# Fitting a minibinder to a greasy surface with acidic edges

This site on a CobQ/CobB/MinD/ParA nucleotide binding domain-containing protein poses a mixed chemical problem. Hydrophobic side chains from a helix, a strand and nearby loops lie among aspartates and exposed backbone. A binder has to cover the greasy parts without stranding polar groups away from water.

Target sequence: MRVYGITNVKGGSGKTHATVHLAYHAAQQGQRVAVLDLDPTRQSVNWIEIAGLGLPAMALDIKQDDLEAYITQLRGDGDFDAIFIDTPANDRDATLETLLVSDVALIPVGVGTSDTGMLGTTERQVKRALQLRPDLKPFILINRAKFAPARERETEAECAKTGIPVLHNRIPLRGNYQAAAGKTPASEHYADVWNEVNA

Starting binder, 80 residues: RKSLEEKLDEAERLVRESEPDSEEEREKRERVLELIEEIRKGEVSSPQTVPLRFKVEGKNVDIFIFAYGKKVIVLIFKKR

Here is the predicted structure of the unmutated complex.
Amino acid sequence: MRVYGITNVKGGSGKTHATVHLAYHAAQQGQRVAVLDLDPTRQSVNWIEIAGLGLPAMALDIKQDDLEAYITQLRGDGDFDAIFIDTPANDRDATLETLLVSDVALIPVGVGTSDTGMLGTTERQVKRALQLRPDLKPFILINRAKFAPARERETEAECAKTGIPVLHNRIPLRGNYQAAAGKTPASEHYADVWNEVNA
Amino acid sequence: RKSLEEKLDEAERLVRESEPDSEEEREKRERVLELIEEIRKGEVSSPQTVPLRFKVEGKNVDIFIFAYGKKVIVLIFKKR
């Protein structure tokens, strides 16, 4: 069983979109998939239900539920090949707890966001998790990419400073619309991200 | 490595041993028991996800039942 933590301390970075798209794609590839939604807004669980995606999805309260205990039991039960974890925004502790149980961390970062300081906070949590879990494989996913080369280069340069590997594949701006939430995922860009992360 | 039938038996036992504190919890308990019986008979006609948190002997137990077409998954979490 492989655990995919979708995390960034910054809100609005595309965590829910990446979670639902990647989980659905993995299931279409024949994997047995579950989603853990740690966000109080429950956007991943609600999306899966509204769109009728047929994915097992569990809403957990990170402050009351022991995430590590849930993951340990899911590994022991052997019902799933992949677990996707959607993290709450603005919660450094939930970010770290997710990283500590993850095999892969995917960190969505938006082009044209003004809050690159939250990237520094996420970087610190990744580095702390790597000290405890050196087998963790973290990746930055740049999203909301468009034909704005100077802003995209700036975002790439900030991501490179973290020392966290940056995925070659990007998510375009229109693929990140919240208005697409609750629809069946069909983005080839997330299929490419899936293949790159598992290469 | 419990079979689906073994997991259904355990879920049913835990639900019958629970002590619901409200009418809403009693209705959820009854719905879970009906769903388990429908699964055993192969009569589940629509997608169902039933999250249930309750107490057995003062300890929290979470039961998740996912029934989608012919796929059935039962998860039981016993907490301290």

The binder presents a three-stranded sheet to the target. Each mutant is built on and compared with the reference, the best design so far. All structures and effects on binding come from computer prediction, not laboratory measurement.

## Lys7Tyr/Arg53Asn

What happens when two positive side chains become neutral?

Prediction: Predicted binding is sharply reduced. In the reference, Lys7 on the first helix and Arg53 on the first strand form salt bridges with target Asp79 and Asp65, respectively. Neither replacement can do that, and the mutant has no reliable pose.

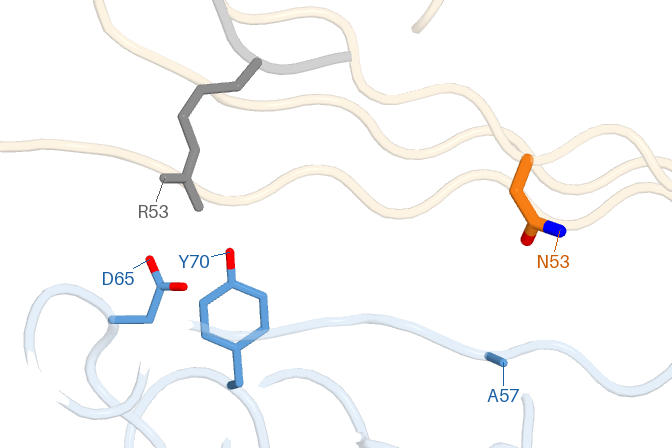
Arg53Asn overlaid on the reference pose near target Ala57, Asp65 and Tyr70, with the old side chain gray, the new one orange and target residues blue. Only one of the repeated predictions is pictured each time, with dashes for its possible hydrogen bonds; only those that persist from model to model count as bonds in the text.

## Tyr68Ser/Phe77His

Can smaller polar residues replace aromatics on the second and third strands?

Prediction: This is a much poorer predicted binder. Binder Tyr68 normally rests on target Gly54, and Phe77 on the target helix at Tyr70, Gln73 and Leu74. No convincing complex emerges, perhaps because both replacements offer less nonpolar surface.

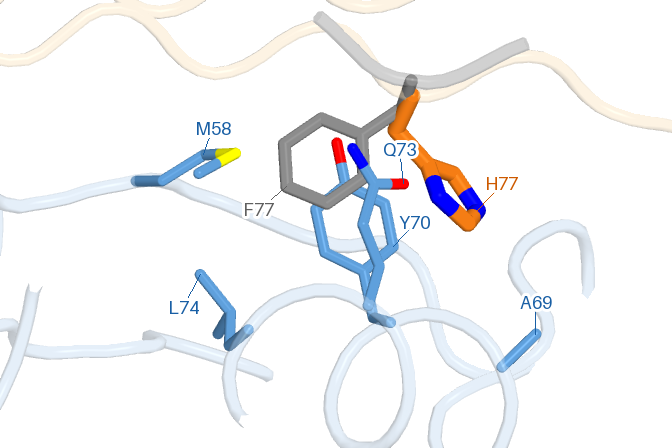
Phe77His with target Met58, Tyr70, Gln73 and Leu74.

## Arg53Tyr/Phe77Ile

How do tyrosine and isoleucine fare here?

Prediction: Predicted binding is greatly reduced, and the pose is uncertain. Tyrosine gives up the salt bridge to target Asp65, while isoleucine stays greasy but lacks a flat ring for the target helix. Either could be responsible.

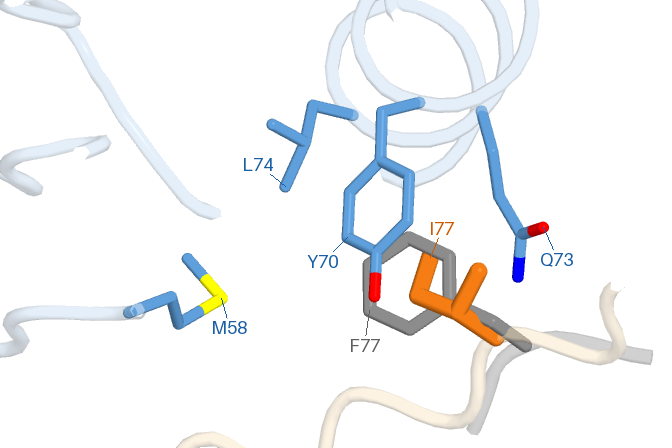
Phe77Ile with target Met58, Tyr70, Gln73 and Leu74.

## Phe66His/Phe77Lys

What if two phenylalanines turn polar?

Prediction: The result is a far poorer predicted binder. Phe66, on the second strand, covers target Pro56 and Ala57 in the reference. The mutant cannot be placed reliably, and burying histidine and lysine on nonpolar surfaces would plausibly be costly.

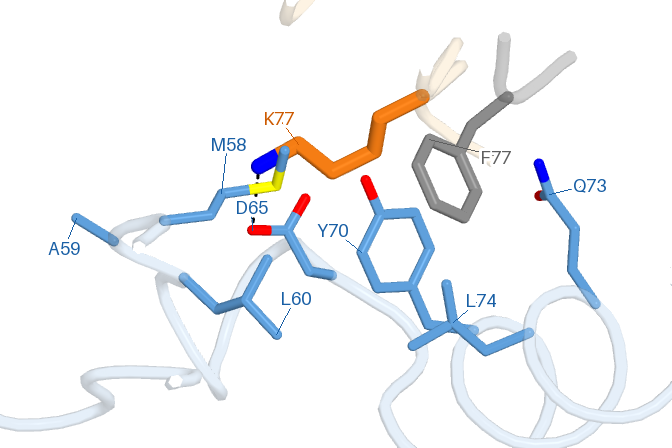
Phe77Lys with target Met58, Asp65, Tyr70 and Leu74.

## Phe66Ile/Phe77Tyr

Are more conservative replacements tolerated at this pair?

Prediction: Predicted binding is heavily reduced, with no dependable pose. Isoleucine changes the shape offered to target Pro56, and tyrosine adds a hydroxyl facing the helix, so fit may matter as well as greasiness.

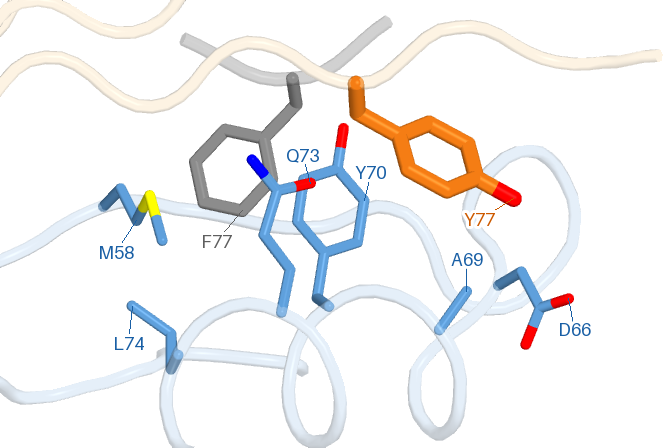
Phe77Tyr with target Ala69, Tyr70, Gln73 and Leu74.

## Phe66Glu/Phe77His

Can the pair take glutamate and histidine?

Prediction: This mutant is a much poorer predicted binder. Its placement is unresolved, but glutamate would put a charge where the ring covers target Pro56 and Ala57, and histidine would make the helix contact more polar.

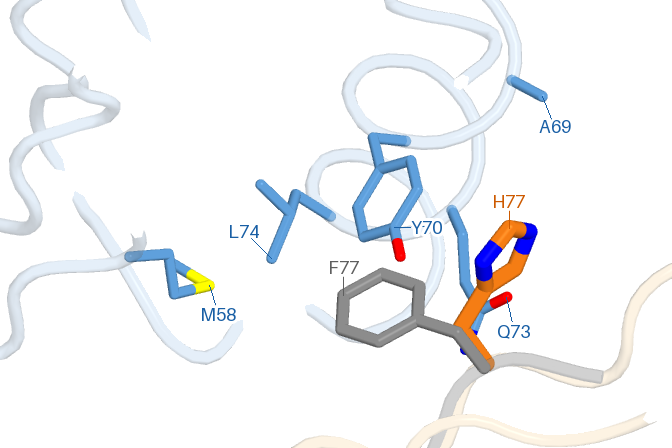
Phe77His overlaid on the reference pose near target Tyr70, Gln73 and Leu74.

## Lys55Arg/Ile73Tyr

What do larger side chains on the first and third strands do?

Prediction: Predicted binding is improved, and this mutant becomes the reference. Binder Ile73 lies against target Phe80, whereas tyrosine also reaches Pro56. Neither lysine nor arginine at binder position 55 makes a lasting contact, so the broad ring is the likelier, though unproven, cause.

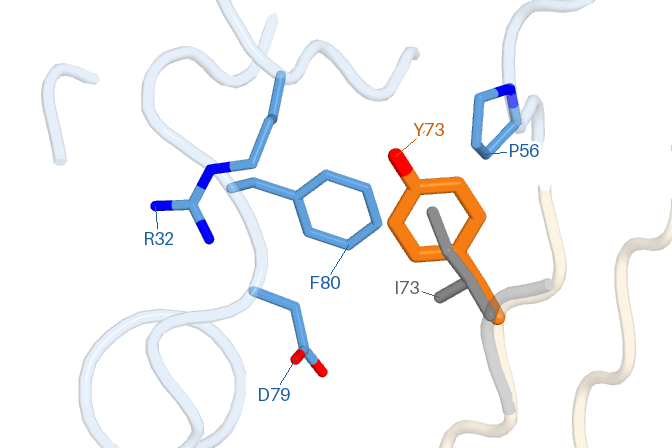
Ile73Tyr with target Arg32, Pro56, Asp79 and Phe80.

## Asn60Arg/Lys71Arg

How does the sheet respond to two more arginines?

Prediction: This is a better predicted binder, and both replacements carry forward. Asn60 on the second strand has no steady partner, but arginine forms a salt bridge with target Asp65. On the third strand, Arg71 hydrogen bonds to the backbone of target Gly54, which lysine only brushes. Binder Arg53 and Tyr68 also gain hydrogen bonds to the target backbone, at Ala59 and Leu55 respectively.

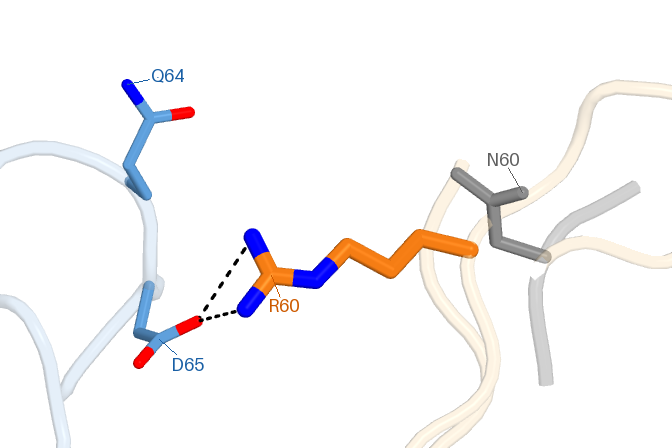
Asn60Arg with target Gln64 and Asp65.

## Phe64Met/Arg80Lys

Can methionine stand in on the second strand, with lysine at the tail?

Prediction: Predicted binding is strongly reduced. Methionine still meets target Met58, and lysine loses only a glancing contact with target Asp66. However, binder Phe66 leaves Met58, and the backbone bonds made by Arg53 and Tyr68 disappear. The rigid ring may help seat its neighbours.

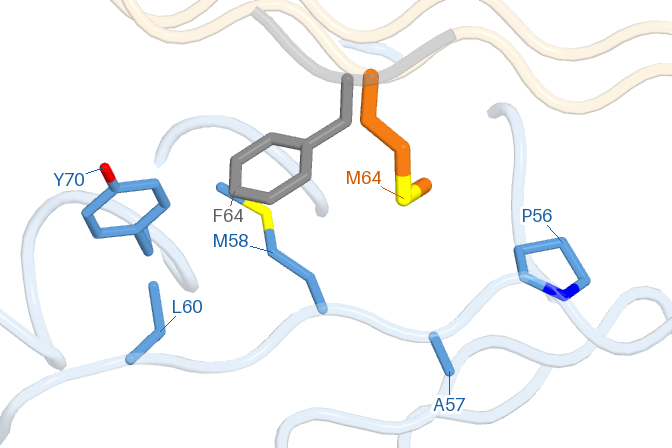
Phe64Met with target Pro56, Ala57, Met58 and Tyr70.

## Phe64Leu/Lys79Tyr

What about leucine there, with tyrosine on the third strand?

Prediction: The mutant is a far poorer predicted binder. Leucine keeps contact with target Met58. Tyrosine hydrogen bonds to target Asp65 and Tyr70, which Lys79 only grazes in this reference. Binder Phe66 moves from target Ala57 and Met58 to Gly54 and Leu55, but the contacts do not clearly explain the loss.

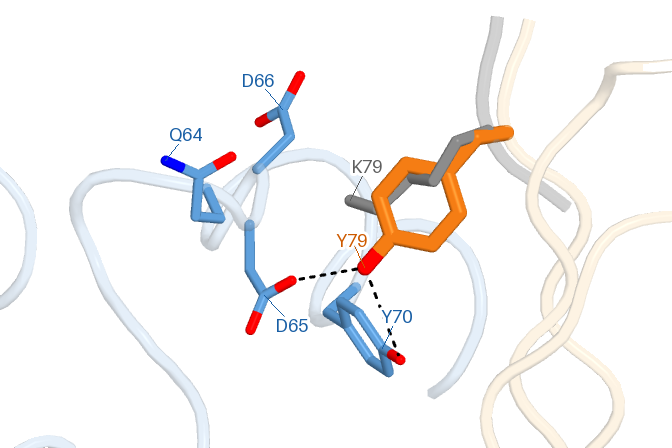
Lys79Tyr with target Gln64, Asp65, Asp66 and Tyr70.

## Phe66Asn/Tyr73Ala

What follows from trimming two rings?

Prediction: Predicted binding is severely reduced. Both small residues retain only target Pro56: position 66 releases Ala57 and Met58, and position 73 releases Asp79 and Phe80. Binder Tyr68 and Arg71 lose their bonds to the target backbone, suggesting that the rings support nearby polar contacts.

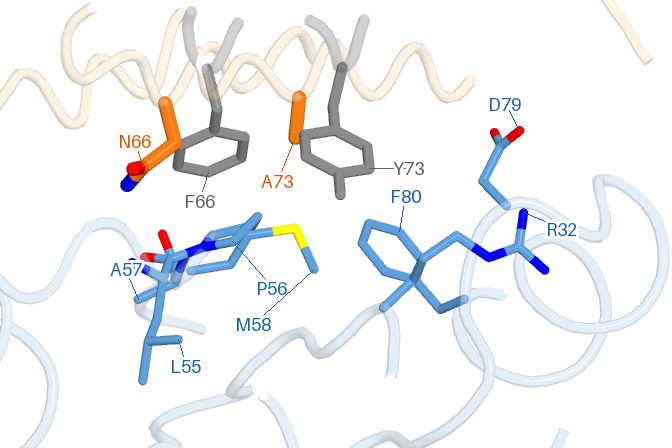
Phe66Asn/Tyr73Ala with target Pro56, Ala57, Met58, Asp79 and Phe80.

## Arg60Lys/Phe77Tyr

Are close chemical relatives interchangeable?

Prediction: They give a much poorer predicted binder. Lysine keeps the charge but loses the salt bridge to target Asp65. Tyrosine stays on target Tyr70 but trades Gln73 and Leu74 for Ala69, possibly because its hydroxyl fits the original spot badly.

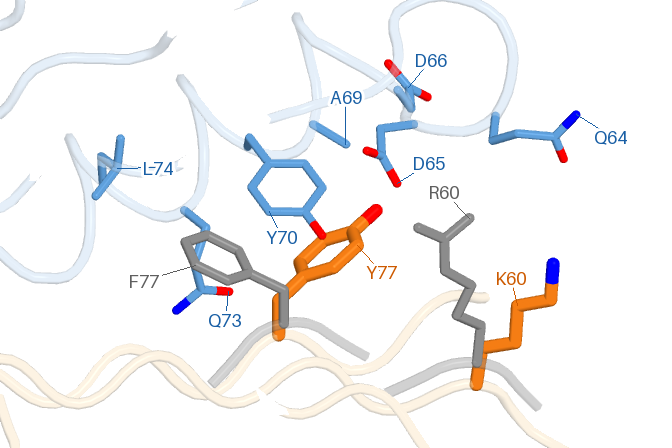
Arg60Lys/Phe77Tyr with target Asp65, Ala69, Tyr70, Gln73 and Leu74.

## Phe66Tyr/Tyr73Phe

Does it matter which ring carries the hydroxyl?

Prediction: Predicted binding is greatly reduced. Binder Phe73 keeps the tyrosine's partners, but Tyr66 leaves target Ala57 and Met58 and hydrogen bonds to the Gly54 backbone. Binder Arg53 and Tyr68 lose their backbone bonds, so the new bond may come at the expense of the wider fit.

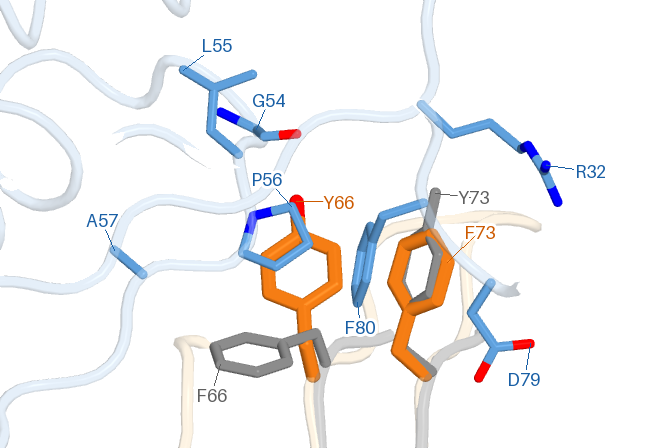
Phe66Tyr/Tyr73Phe with target Gly54, Leu55, Pro56 and Phe80.

## Asp62Met/Phe77Ser

What if the second strand gains a greasy residue while the third loses one?

Prediction: Predicted binding is reduced. Binder Asp62 hydrogen bonds to target Tyr70 but sits near the like charge of Asp65. Methionine instead lies against target Met58 and Tyr70, while serine keeps only Tyr70 of the ring's partners. The binder shifts and loses its Arg60 salt bridge. Methionine may partly offset the missing ring.

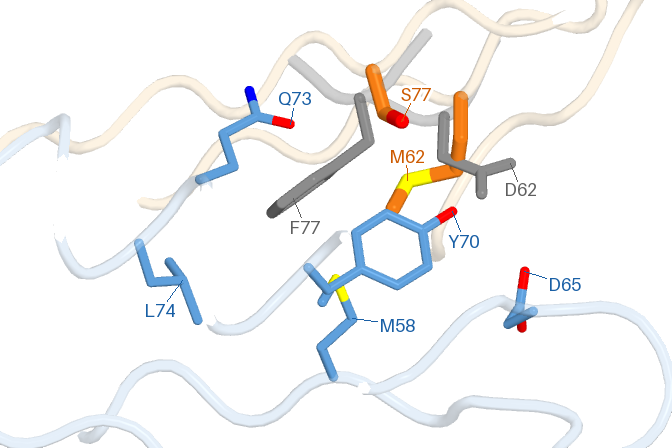
Asp62Met/Phe77Ser with target Met58, Asp65, Tyr70 and Leu74.

## Pro51Gln/Lys79Gln

How do glutamines on the outer strands perform?

Prediction: This is a better predicted binder and the new reference. Pro51 has no stable contact, but glutamine hydrogen bonds to the backbone of target Ala59. Gln79 turns the lysine's faint contacts into hydrogen bonds with target Tyr70 and the Asp66 backbone. Binder Arg60 also reaches the target's Gln64 backbone. Amides suit such polar edges, though their separate contributions are unknown.

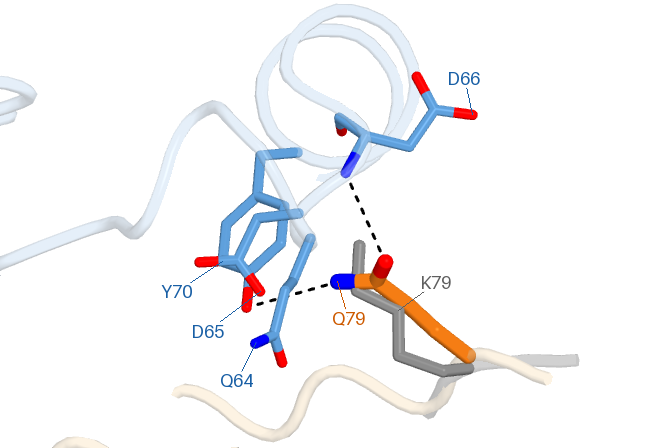
Lys79Gln with target Gln64, Asp65, Asp66 and Tyr70.

## Glu5Lys/Asp62His

What comes of replacing two acids?

Prediction: Predicted binding is improved, and both replacements are kept. Histidine preserves the aspartate's hydrogen bond to target Tyr70 and adds packing against Tyr70 and Met58. Position 5, on the first helix, has no steady contact either way, although a less negative binder may suit this acidic site. The gain comes despite losing the binder's Gln51 hydrogen bond and Arg60 salt bridge.

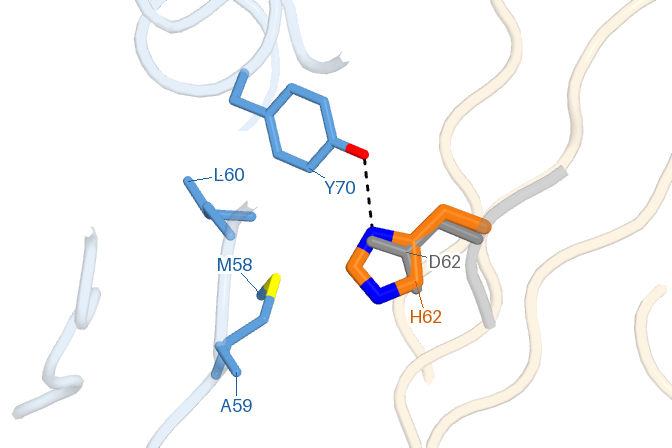
Asp62His with target Met58, Ala59, Leu60 and Tyr70.

## Arg53Ala/Phe66Trp

Can one side chain shrink while another grows?

Prediction: The mutant is a far poorer predicted binder, with no trustworthy pose. Alanine cannot reproduce the arginine's links to target Asp65 and the Ala59 backbone. Tryptophan may also crowd the target loop from Gly54 to Pro56, where phenylalanine now sits.

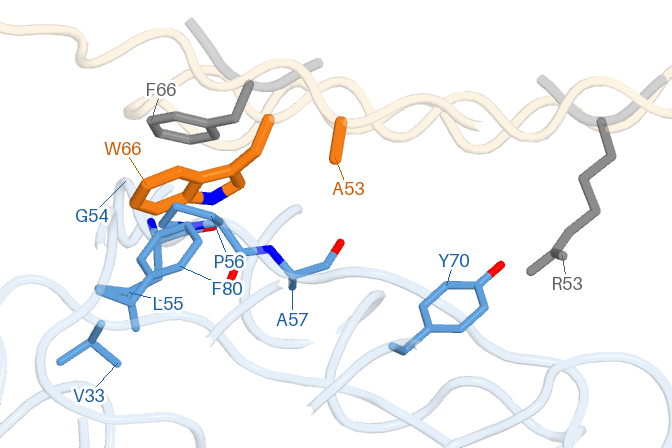
Arg53Ala/Phe66Trp overlaid on the reference pose near target Gly54, Leu55 and Pro56.

## The best design

The overall best carries Glu5Lys/Pro51Gln/Lys55Arg/Asn60Arg/Asp62His/Lys71Arg/Ile73Tyr/Lys79Gln. It is a far better predicted binder than the start, with a confidently modelled interface.

Final sequence: RKSLKEKLDEAERLVRESEPDSEEEREKRERVLELIEEIRKGEVSSPQTVQLRFRVEGKRVHIFIFAYGKRVYVLIFKQR

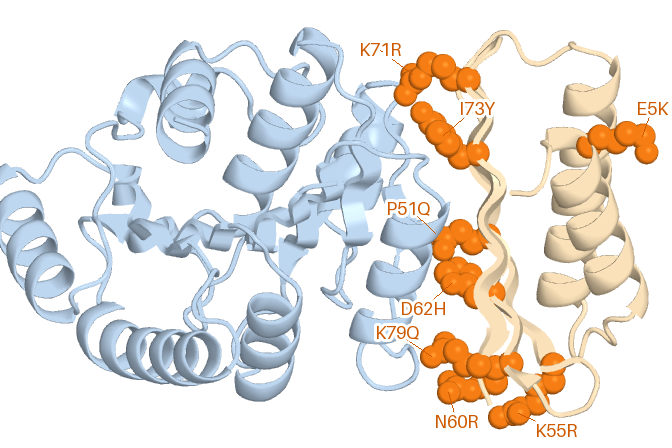
The final complex, with the target pale blue, the binder pale orange and side chains that differ from the start as orange spheres.

## What this target wants

The predictions favor an aromatic centre. Binder Phe64 and Phe66 cover the target from Gly54 to Met58, Phe77 meets Met58 and the helix, and Leu75 lies on Leu74 and Phe80. Binder Tyr73 spans target Pro56, Asp79 and Phe80, while His62 offers Tyr70 both a ring and a hydrogen bond.

Around that centre, they favor positive charges and long hydrogen bond donors. Binder Lys7 and Arg53 pair with target Asp79 and Asp65, and Arg53, Arg60, Arg71 and Gln79 bond to exposed target backbone.

Replacements always come in pairs, so individual credit remains an inference. Still, the predictions argue against removing Arg53 or replacing Phe64, Phe66 or Phe77, even with close relatives: every mutant that does so is a poorer predicted binder.